An aspartate juts from a helix of the target, a negative charge set among valine and leucine side chains. It belongs to a bacterial protein annotated as an ABC transporter Uup C-terminal domain-containing protein, and the binder modelled against it is a nanobody.

Target sequence: MERRTLEQLEAALDAVSRDLAPRVEELAQKSTEGALTPEEQREYAEIVRLNDRLSLLKLEAEEFWTMRAAS

Starting nanobody: EVQLVESGGGVVQPGGSLRLSCAASGFTFRYYTMYWYRQAAGIERELIASITPLGITYYVKSVKGRFTISRDNSENTMYLQMNSLRAEDTGLYYCAKPVRPRLFSLIPSDSDYLYWGQGTLVTVSS

Predicted complex (target, then binder):
């Protein structure tokens, strides 16, 4: 039951990642070329912050379920 | 063109320390999560540490507390400080960059493509 919740969270995060990936790739390429506008810099910073928070949340959730499954 | 160049490997006694560096070029380093992997002879490469653009870190259990990943975004360089080294830490150490953004994960999936450096050899022996 609760393992299904983790799988649903992972699927939702993967879907958001797929939706964002082309834009992130574009921003990274523009940054390499020196073409990133100030507005695009802010956009990427927001994506980076979200990535940090959700990556940690996902990792902590996975560790919780691994520990519970082992017990 | 993405380039990753590892350095700092060498021969060290058990209990010793080494500091590895990964010099990055050809992409906007500060915007990417970066990884350290290692490979012992006859074994697949294994992830050992990750660091996000803002400095959130992840370590596998076997190195946590002994290794510290860090980055200097102004120098486009990632580091791995390795303390309390053991014989089982012997191997070829690689830095890696994801080819495509994979958000919301500190651990790459098995199907993610990565750019790799050439590796730097760490040998822990008495």
């Amino acid at each position: 039951m609760e393992r299904r919740t983790l799988e649903q969270l992972e699927a939702a995060l993967d879907a958001v990642s797929r939706d964002l990936a082309p834009r992130v790739e574009e921003l990274a390429q523009k940054s390499t070329e020196g073409a990133l506008t100030p507005e695009e810099q802010r956009e990427y910073a927001e994506i980076v912050r979200l990535n940090d928070r959700l990556s940690l949340l996902k990792l902590e959730a996975e560790e919780f379920w691994t520990m519970r499954a082992a017990s | 063109e993405v380039q990753l160049v590892e350095s700092g490997g060498g021969v060290v006694q058990p209990g010793g320390s080494l500091r590895l560096s990964c010099a990055a070029s050809g992409f906007t380093f500060r915007y990417y999560t970066m990884y350290w992997y290692r490979q012992a002879a006859g074994i697949e490469r294994e992830l050992i540490a990750s660091i996000t653009p803002l400095g959130i870190t992840y370590y596998v259990k076997s190195v946590k507390g002994r290794f510290t990943i860090s980055r200097d975004n102004s120098e486009n360089t990632m580091y791995l400080q390795m303390n309390s080294l053991r014989a089982e830490d012997t191997g070829l150490y690689y830095c890696a960059k994801p080819v495509r953004p994979r958000l919301f994960s500190l651990i790459p999936s098995d199907s993610d493509y990565l750019y790799w450096g050439q590796g730097t050899l760490v040998t822990v022996s008495s």

Residues are numbered sequentially along each chain, not by an antibody scheme. Every structure and outcome here comes from computed models of the interface, and none is measured.

The aspartate is the target's Asp52, and the nanobody's CDR2 loop gathers around it. CDR1 reaches the target's Ser31 and Tyr44, while CDR3 lies across two helices, from the target's Leu13 and Ser17 over to Asn51 and Leu59. Each variant is made from the current lead, the best design so far, and compared with it.

What happens on changing the binder's Leu54 to Tyr? This CDR2 leucine rests against the target's Val48, Arg49 and Asp52.

Prediction: Predicted affinity is about the same, and the starting design remains the current lead. Tyrosine keeps those neighbours and adds a backbone hydrogen bond to the target's Asp52. The spot seems to accept the ring without rewarding it.

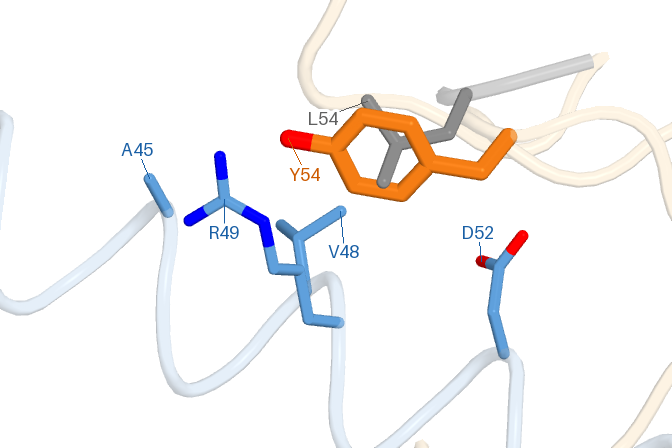
The binder's Leu54 to Tyr, with the old side chain in gray, the new one in orange, and the target's Ala45, Val48, Arg49 and Asp52 in blue. Here and below, any dashes link polar atoms that lie close in one sampled model; only those that persist from model to model count as bonds in the text.

What does Arg102 to Lys do in CDR3? The arginine only grazes the target's Ser17 and Asn51.

Prediction: The predicted effect is neutral, so arginine stays. Lysine brushes just the target's Asn51. Trading one long, positive side chain for another probably matters little where contact is so light.

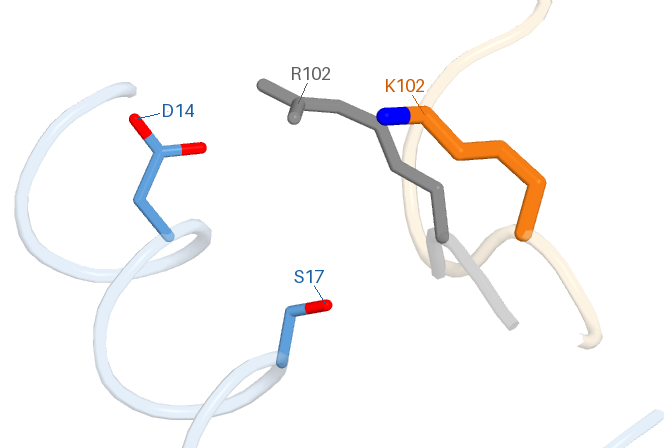
The binder's Arg102 to Lys, near the target's Asp14 and Ser17.

How does the binder's Leu54 to Ile fare? The edit moves the branch point of the side chain lying on the target's Val48, Arg49 and Asp52.

Prediction: Predicted binding is weaker, and leucine is retained. The variant cannot be placed reliably on the target. Isoleucine branches right beside the backbone, which may suit this part of CDR2 poorly despite its equal size.

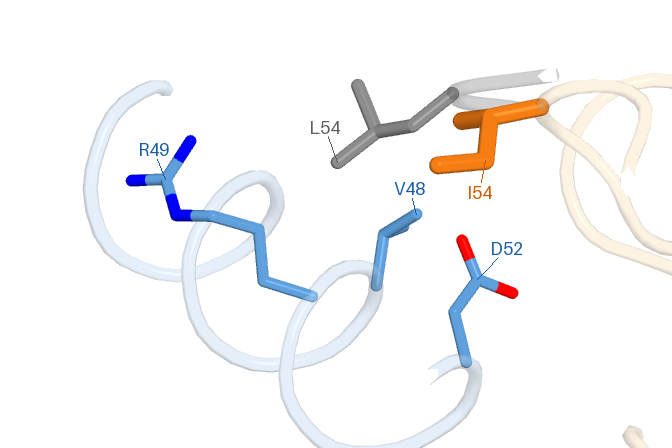
The binder's Leu54 to Ile, with the target's Val48, Arg49 and Asp52.

What comes of pairing Ile56 to Pro in CDR2 with Leu103 to Lys in CDR3? The isoleucine touches the target's Asp52 and Leu56. The leucine meets the target's Ser17, Leu20 and Asn51, with a backbone hydrogen bond to that serine.

Prediction: The pair is predicted to impair binding and is dropped. Its position on the target is uncertain. Proline could distort CDR2, or lysine could bring a charge into a greasy patch, but the two effects cannot be separated.

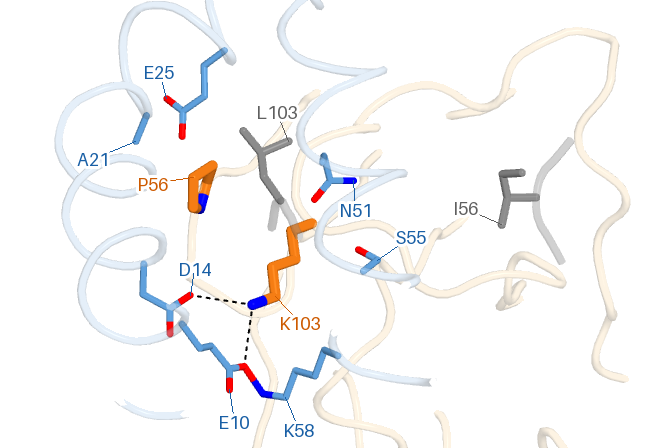
The binder's Ile56 to Pro and Leu103 to Lys, with target residues including Asp14, Glu25, Asn51 and Lys58.

What about Thr52 to Val in CDR2 together with Ser105 to Phe in CDR3? The threonine leans on the target's Asp52 and hydrogen-bonds to it, while the serine has a backbone hydrogen bond to the target's Ser55.

Prediction: Predicted affinity is lower, and neither edit is kept. No dependable model of the complex emerges. Valine lacks the hydroxyl that pairs with the aspartate, and phenylalanine needs far more room than serine, so either could be responsible.

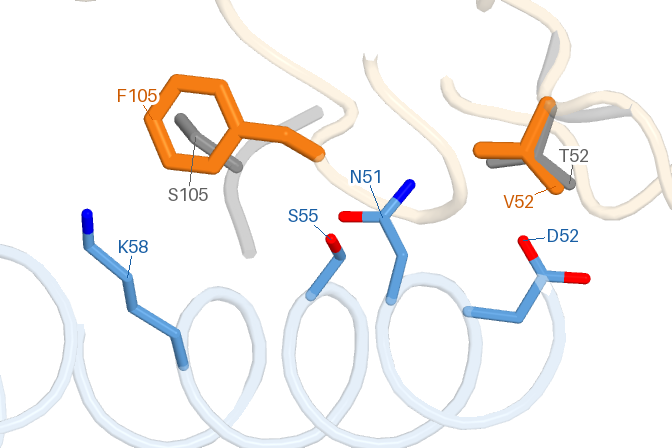
The binder's Thr52 to Val and Ser105 to Phe, laid onto the earlier design's pose, with the target's Asn51, Asp52, Ser55 and Lys58.

What follows from Ile56 to Val? The edit takes one carbon from the binder side chain that lies against the target's Asp52 and Leu56.

Prediction: Predicted binding is stronger, and this variant becomes the current lead. Valine touches the same residues, so the contacts do not explain the gain. Perhaps the shorter side chain settles more easily against the helix.

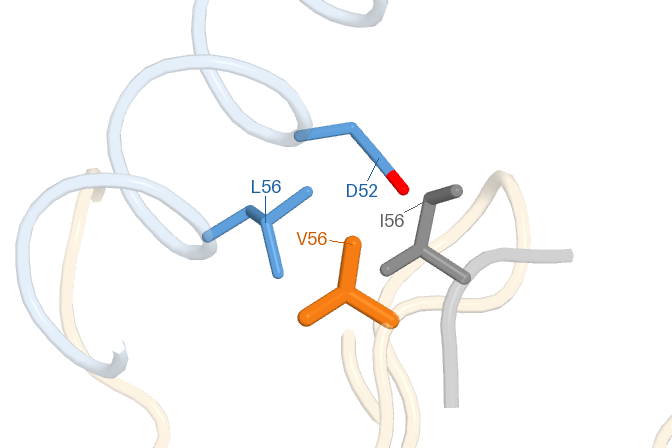
The binder's Ile56 to Val, beside the target's Asp52 and Leu56.

How does CDR3 respond to Phe104 to Ile? The ring sits among the target's Leu13, Val16, Ser17, Leu50, Asn51 and Leu54, and the residue has backbone hydrogen bonds to the target's Asn51 and Lys58.

Prediction: Predicted affinity hardly moves, and phenylalanine stays. Isoleucine still reaches the target's Leu13, Val16, Ser17 and Leu54 and keeps the backbone bond to Asn51, but gives up the other contacts. This largely hydrophobic patch apparently does not require an aromatic ring.

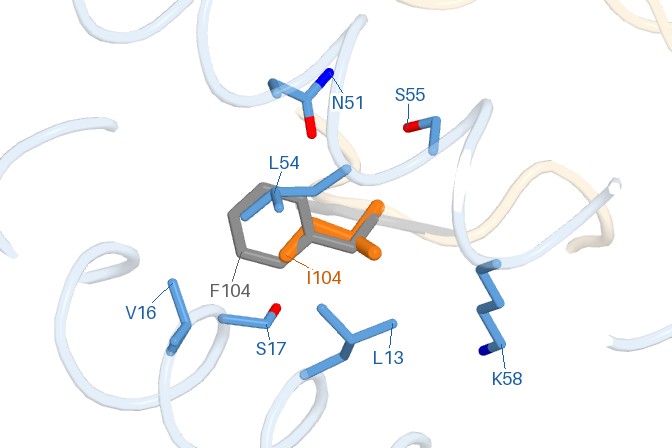
The binder's Phe104 to Ile, among target residues including Leu13, Val16, Ser17 and Leu54.

What is the effect of Thr28 to Ser in CDR1? The threonine forms a hydrogen bond with the target's Ser31.

Prediction: The predicted effect is positive, and Ser28 joins Val56 in the current lead. Serine keeps the bond and adds another to the backbone of the target's Ser31. Elsewhere, the binder's Pro101 now touches the target's Ala28, and the binder's Leu106 the target's Ser55. Shedding a methyl group may free the hydroxyl to find a better angle.

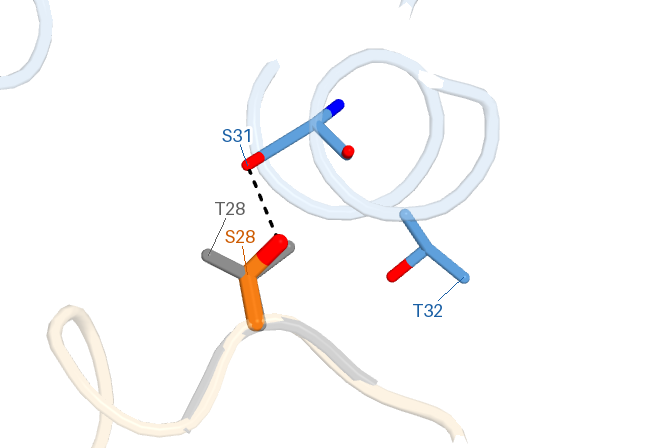
The binder's Thr28 to Ser, next to the target's Ser31 and Thr32.

What does the binder's Phe104 to Trp bring? The phenylalanine occupies the patch lined by the target's Leu13, Val16, Leu50 and Leu54, with backbone bonds to the target's Asn51 and Lys58.

Prediction: Predicted binding is essentially unchanged, so the current lead stands. Tryptophan covers the same surface and hydrogen-bonds to the backbone of the target's Leu13. The bond to Lys58 goes, as does the contact between the binder's Leu106 and the target's Leu59, so gains and losses may cancel.

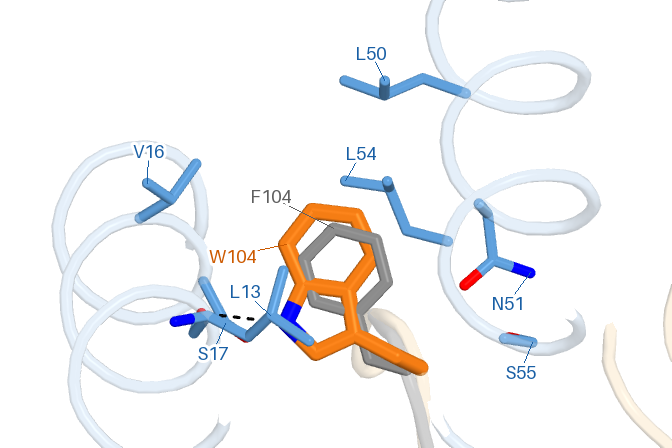
The binder's Phe104 to Trp, among target residues including Leu13, Val16, Leu50 and Leu54.

How does Leu103 to His play out in CDR3? In the current lead, this leucine nestles among the target's Ser17, Leu20, Val24, Ile47 and Asn51.

Prediction: Predicted affinity is far lower, and the edit is discarded. The nanobody has no well-defined placement. A likely reason is that histidine's flat, polar ring matches neither the shape nor the oily lining of this pocket.

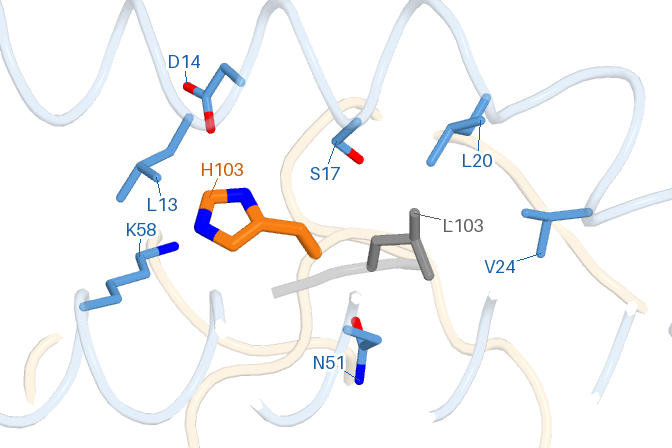
The binder's Leu103 to His, with target residues including Ser17, Leu20, Val24 and Asn51.

What happens with Tyr31 to Arg in CDR1? The tyrosine lies against the target's Ser31, Tyr44 and Val48.

Prediction: The edit is predicted to impair binding severely, so tyrosine stays. The modelled arrangement is too uncertain to read contacts from. Arginine probably pays a price for bringing its charge against the target's aromatic ring and valine.

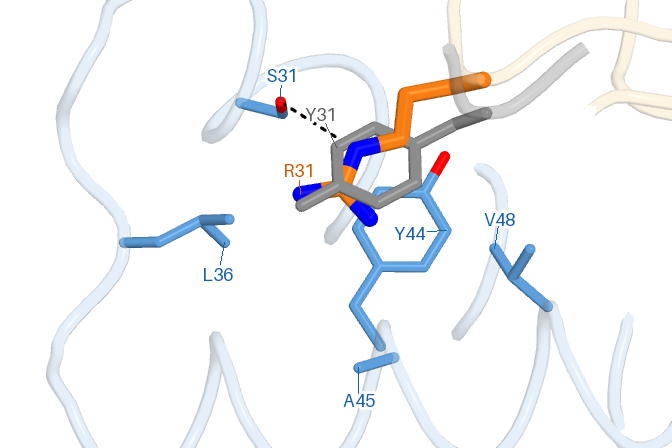
The binder's Tyr31 to Arg, with target residues including Ser31, Tyr44 and Val48.

What does Gly55 to Arg do in CDR2? The glycine makes a backbone hydrogen bond to the target's Asp52.

Prediction: The predicted effect is negative, and glycine is retained. Arginine preserves the backbone bond but forms no salt bridge with the aspartate, and one between the binder's Lys64 and the target's Glu63 disappears. The cause is unclear, though the loop may prefer glycine's backbone freedom.

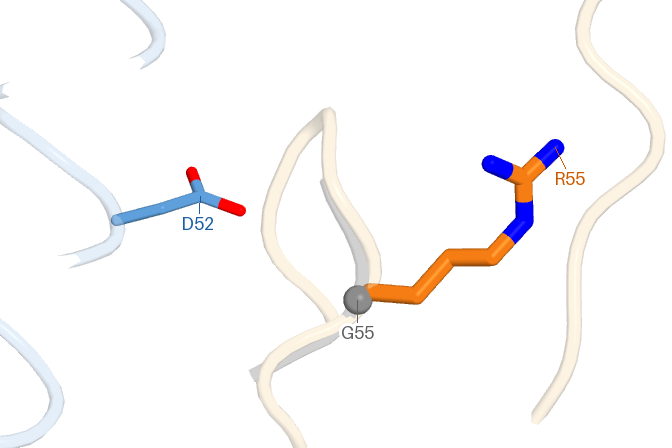
The binder's Gly55 to Arg, beside the target's Asp52.

Where does the binder's Tyr31 to Leu leave things? The edit replaces the ring that touches the target's Ser31, Tyr44 and Val48.

Prediction: Predicted affinity is about level, and the edit is not carried forward. Leucine contacts only the target's Tyr44. Set beside the arginine result, this suggests that an uncharged, hydrophobic surface matters more here than the ring itself.

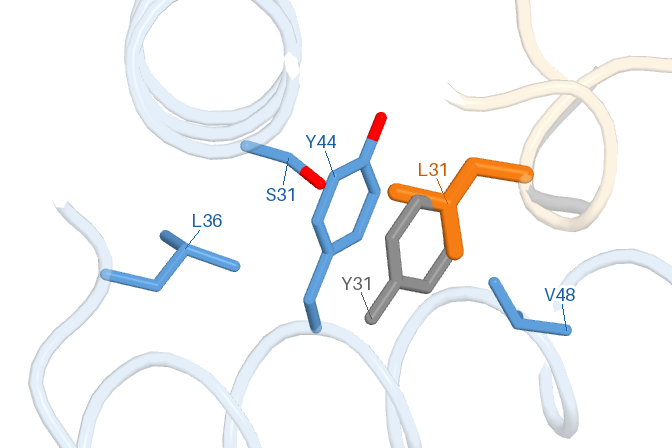
The binder's Tyr31 to Leu, with the target's Ser31, Leu36, Tyr44 and Val48.

What about the binder's Leu54 to Trp? The leucine covers the target's Val48, Arg49 and Asp52, and in the current lead also has a backbone hydrogen bond to that aspartate.

Prediction: Predicted binding is much weaker, and leucine stays. The variant finds no convincing way to sit on the target. Since tyrosine is tolerated, the trouble is plausibly the width of tryptophan's fused rings.

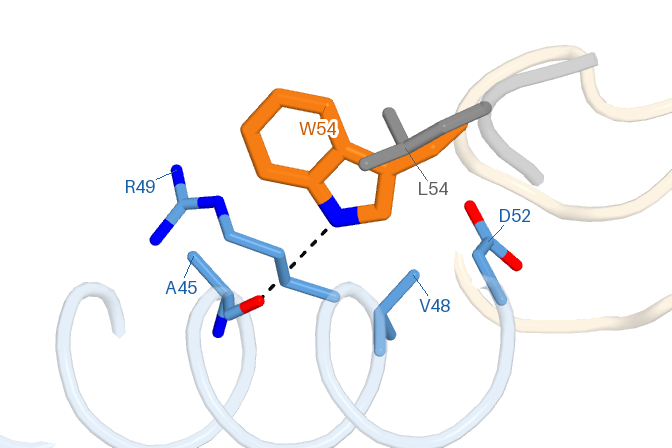
The binder's Leu54 to Trp, with the target's Ala45, Val48, Arg49 and Asp52.

How does Thr33 to Pro turn out? This CDR1 threonine makes only glancing contact with the target's Asn51.

Prediction: The predicted effect is strongly negative, and the variant is set aside. Proline has no consistent contact with the target, so contacts say little about a loss this large. Its constrained backbone and missing amide hydrogen may disturb the structure supporting the loops.

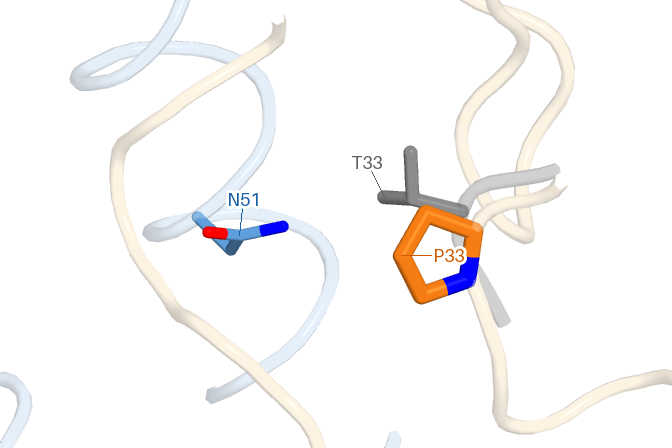
The binder's Thr33 to Pro, near the target's Asn51.

What follows from the binder's Leu103 to Phe? The leucine fills the space between the target's Ser17, Leu20, Val24, Ile47 and Asn51.

Prediction: Predicted affinity is much lower, leaving the current lead in place. Phenylalanine touches the same residues and has a backbone hydrogen bond to the target's Ser17, but CDR1's contacts shift. The binder's Ser28 trades its bonds to the target's Ser31 for one to Thr32, and the binder's Arg30 bonds to Ser31 instead. The binder's Tyr31 leaves the target's Val48 for Ala28. The larger ring may nudge the whole nanobody out of position.

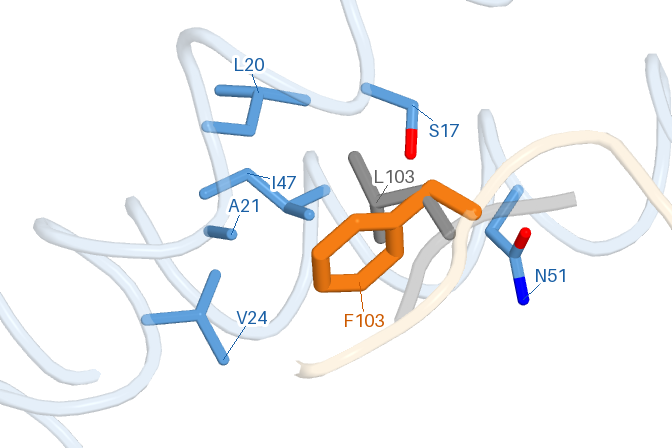
The binder's Leu103 to Phe, among target residues including Ser17, Leu20, Val24 and Ile47.

What comes of combining Gly26 to Glu in CDR1 with Leu54 to Ile in CDR2? The glycine just skims the target's Thr32, while the leucine lies on the target's Val48, Arg49 and Asp52.

Prediction: Together the edits are predicted to impair binding greatly, and both are dropped. How the variant would dock is unresolved. Isoleucine alone is unfavorable in the starting design and probably contributes here, but glutamate's share is unknown.

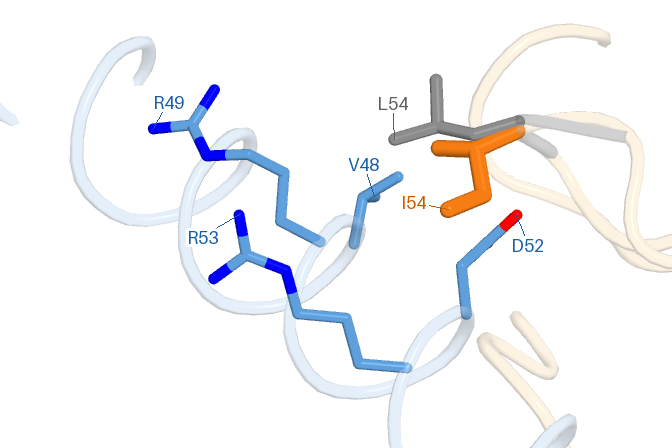
The binder's Leu54 to Ile, laid onto the earlier design's pose, with the target's Val48, Arg49, Asp52 and Arg53.

What happens when Pro98 to Leu accompanies Leu106 to Pro, both in CDR3? The old proline makes no lasting contact with the target, and the old leucine rests on the target's Ser55 and Leu59.

Prediction: Predicted affinity is far higher, and both edits enter the current lead. The binder's Leu98 likewise has no regular target contact, and its Pro106 keeps the old leucine's partners. Elsewhere, the binder's Arg102 comes near the like-charged target Lys58, the binder's Lys64 loses its salt bridge to the target's Glu63, and the binder's Pro101 leaves the target's Ala28. None of that explains the gain. Relocating a proline may favor a loop shape that fits the target, but neither edit can be credited alone.

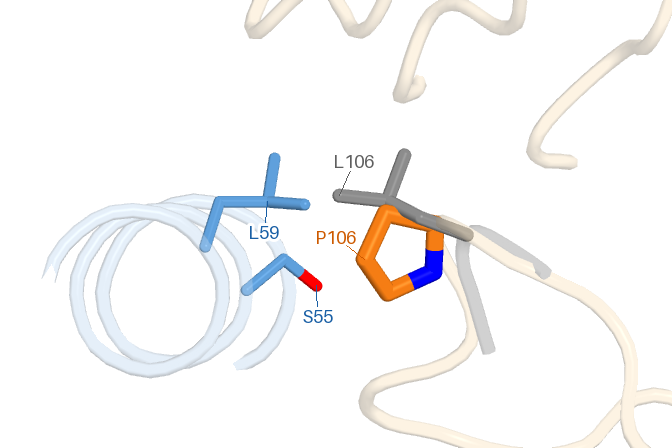
The binder's Leu106 to Pro, against the target's Ser55 and Leu59.

That variant is the best design overall, carrying Thr28 to Ser, Ile56 to Val, Pro98 to Leu and Leu106 to Pro. Its predicted binding is far stronger than the starting nanobody's, and its interface is modelled with confidence.

Final sequence: EVQLVESGGGVVQPGGSLRLSCAASGFSFRYYTMYWYRQAAGIERELIASITPLGVTYYVKSVKGRFTISRDNSENTMYLQMNSLRAEDTGLYYCAKLVRPRLFSPIPSDSDYLYWGQGTLVTVSS

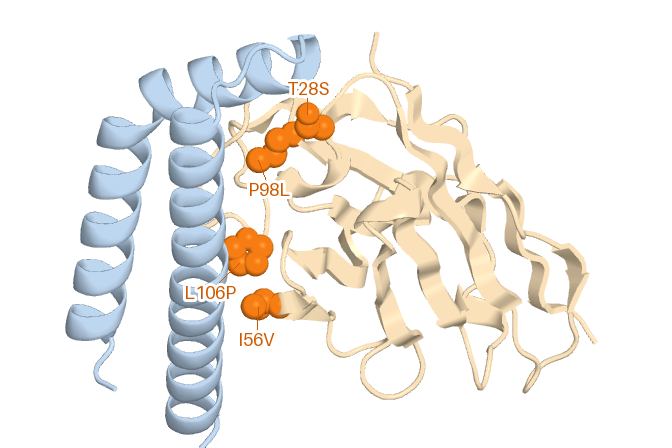
The whole final complex, with the target in pale blue, the binder in pale orange and the side chains that differ from the start as orange spheres.

In CDR3, the predictions favor hydrophobic side chains between the target's helices. Binder position 103 prefers leucine against the target's Leu20, Val24 and Ile47, and both rings tried there fare badly. Position 104 is more forgiving, accepting phenylalanine, isoleucine or tryptophan. The binder's Leu98 and Pro106 are favored as a pair, and its Arg100, never varied, forms a salt bridge with the target's Glu25.

Around the target's Asp52, the favored CDR2 offers hydrogen bonds from Thr52 and the backbone at positions 54 and 55. It has leucine or tyrosine at 54, glycine at 55 and a compact valine at 56. In CDR1, the predictions favor serine at 28 to bond with the target's Ser31, and tyrosine or leucine at 31 to cover the target's Tyr44. They argue against arginine at binder positions 31 and 55, proline at 33, isoleucine or tryptophan at 54, and histidine or phenylalanine at 103.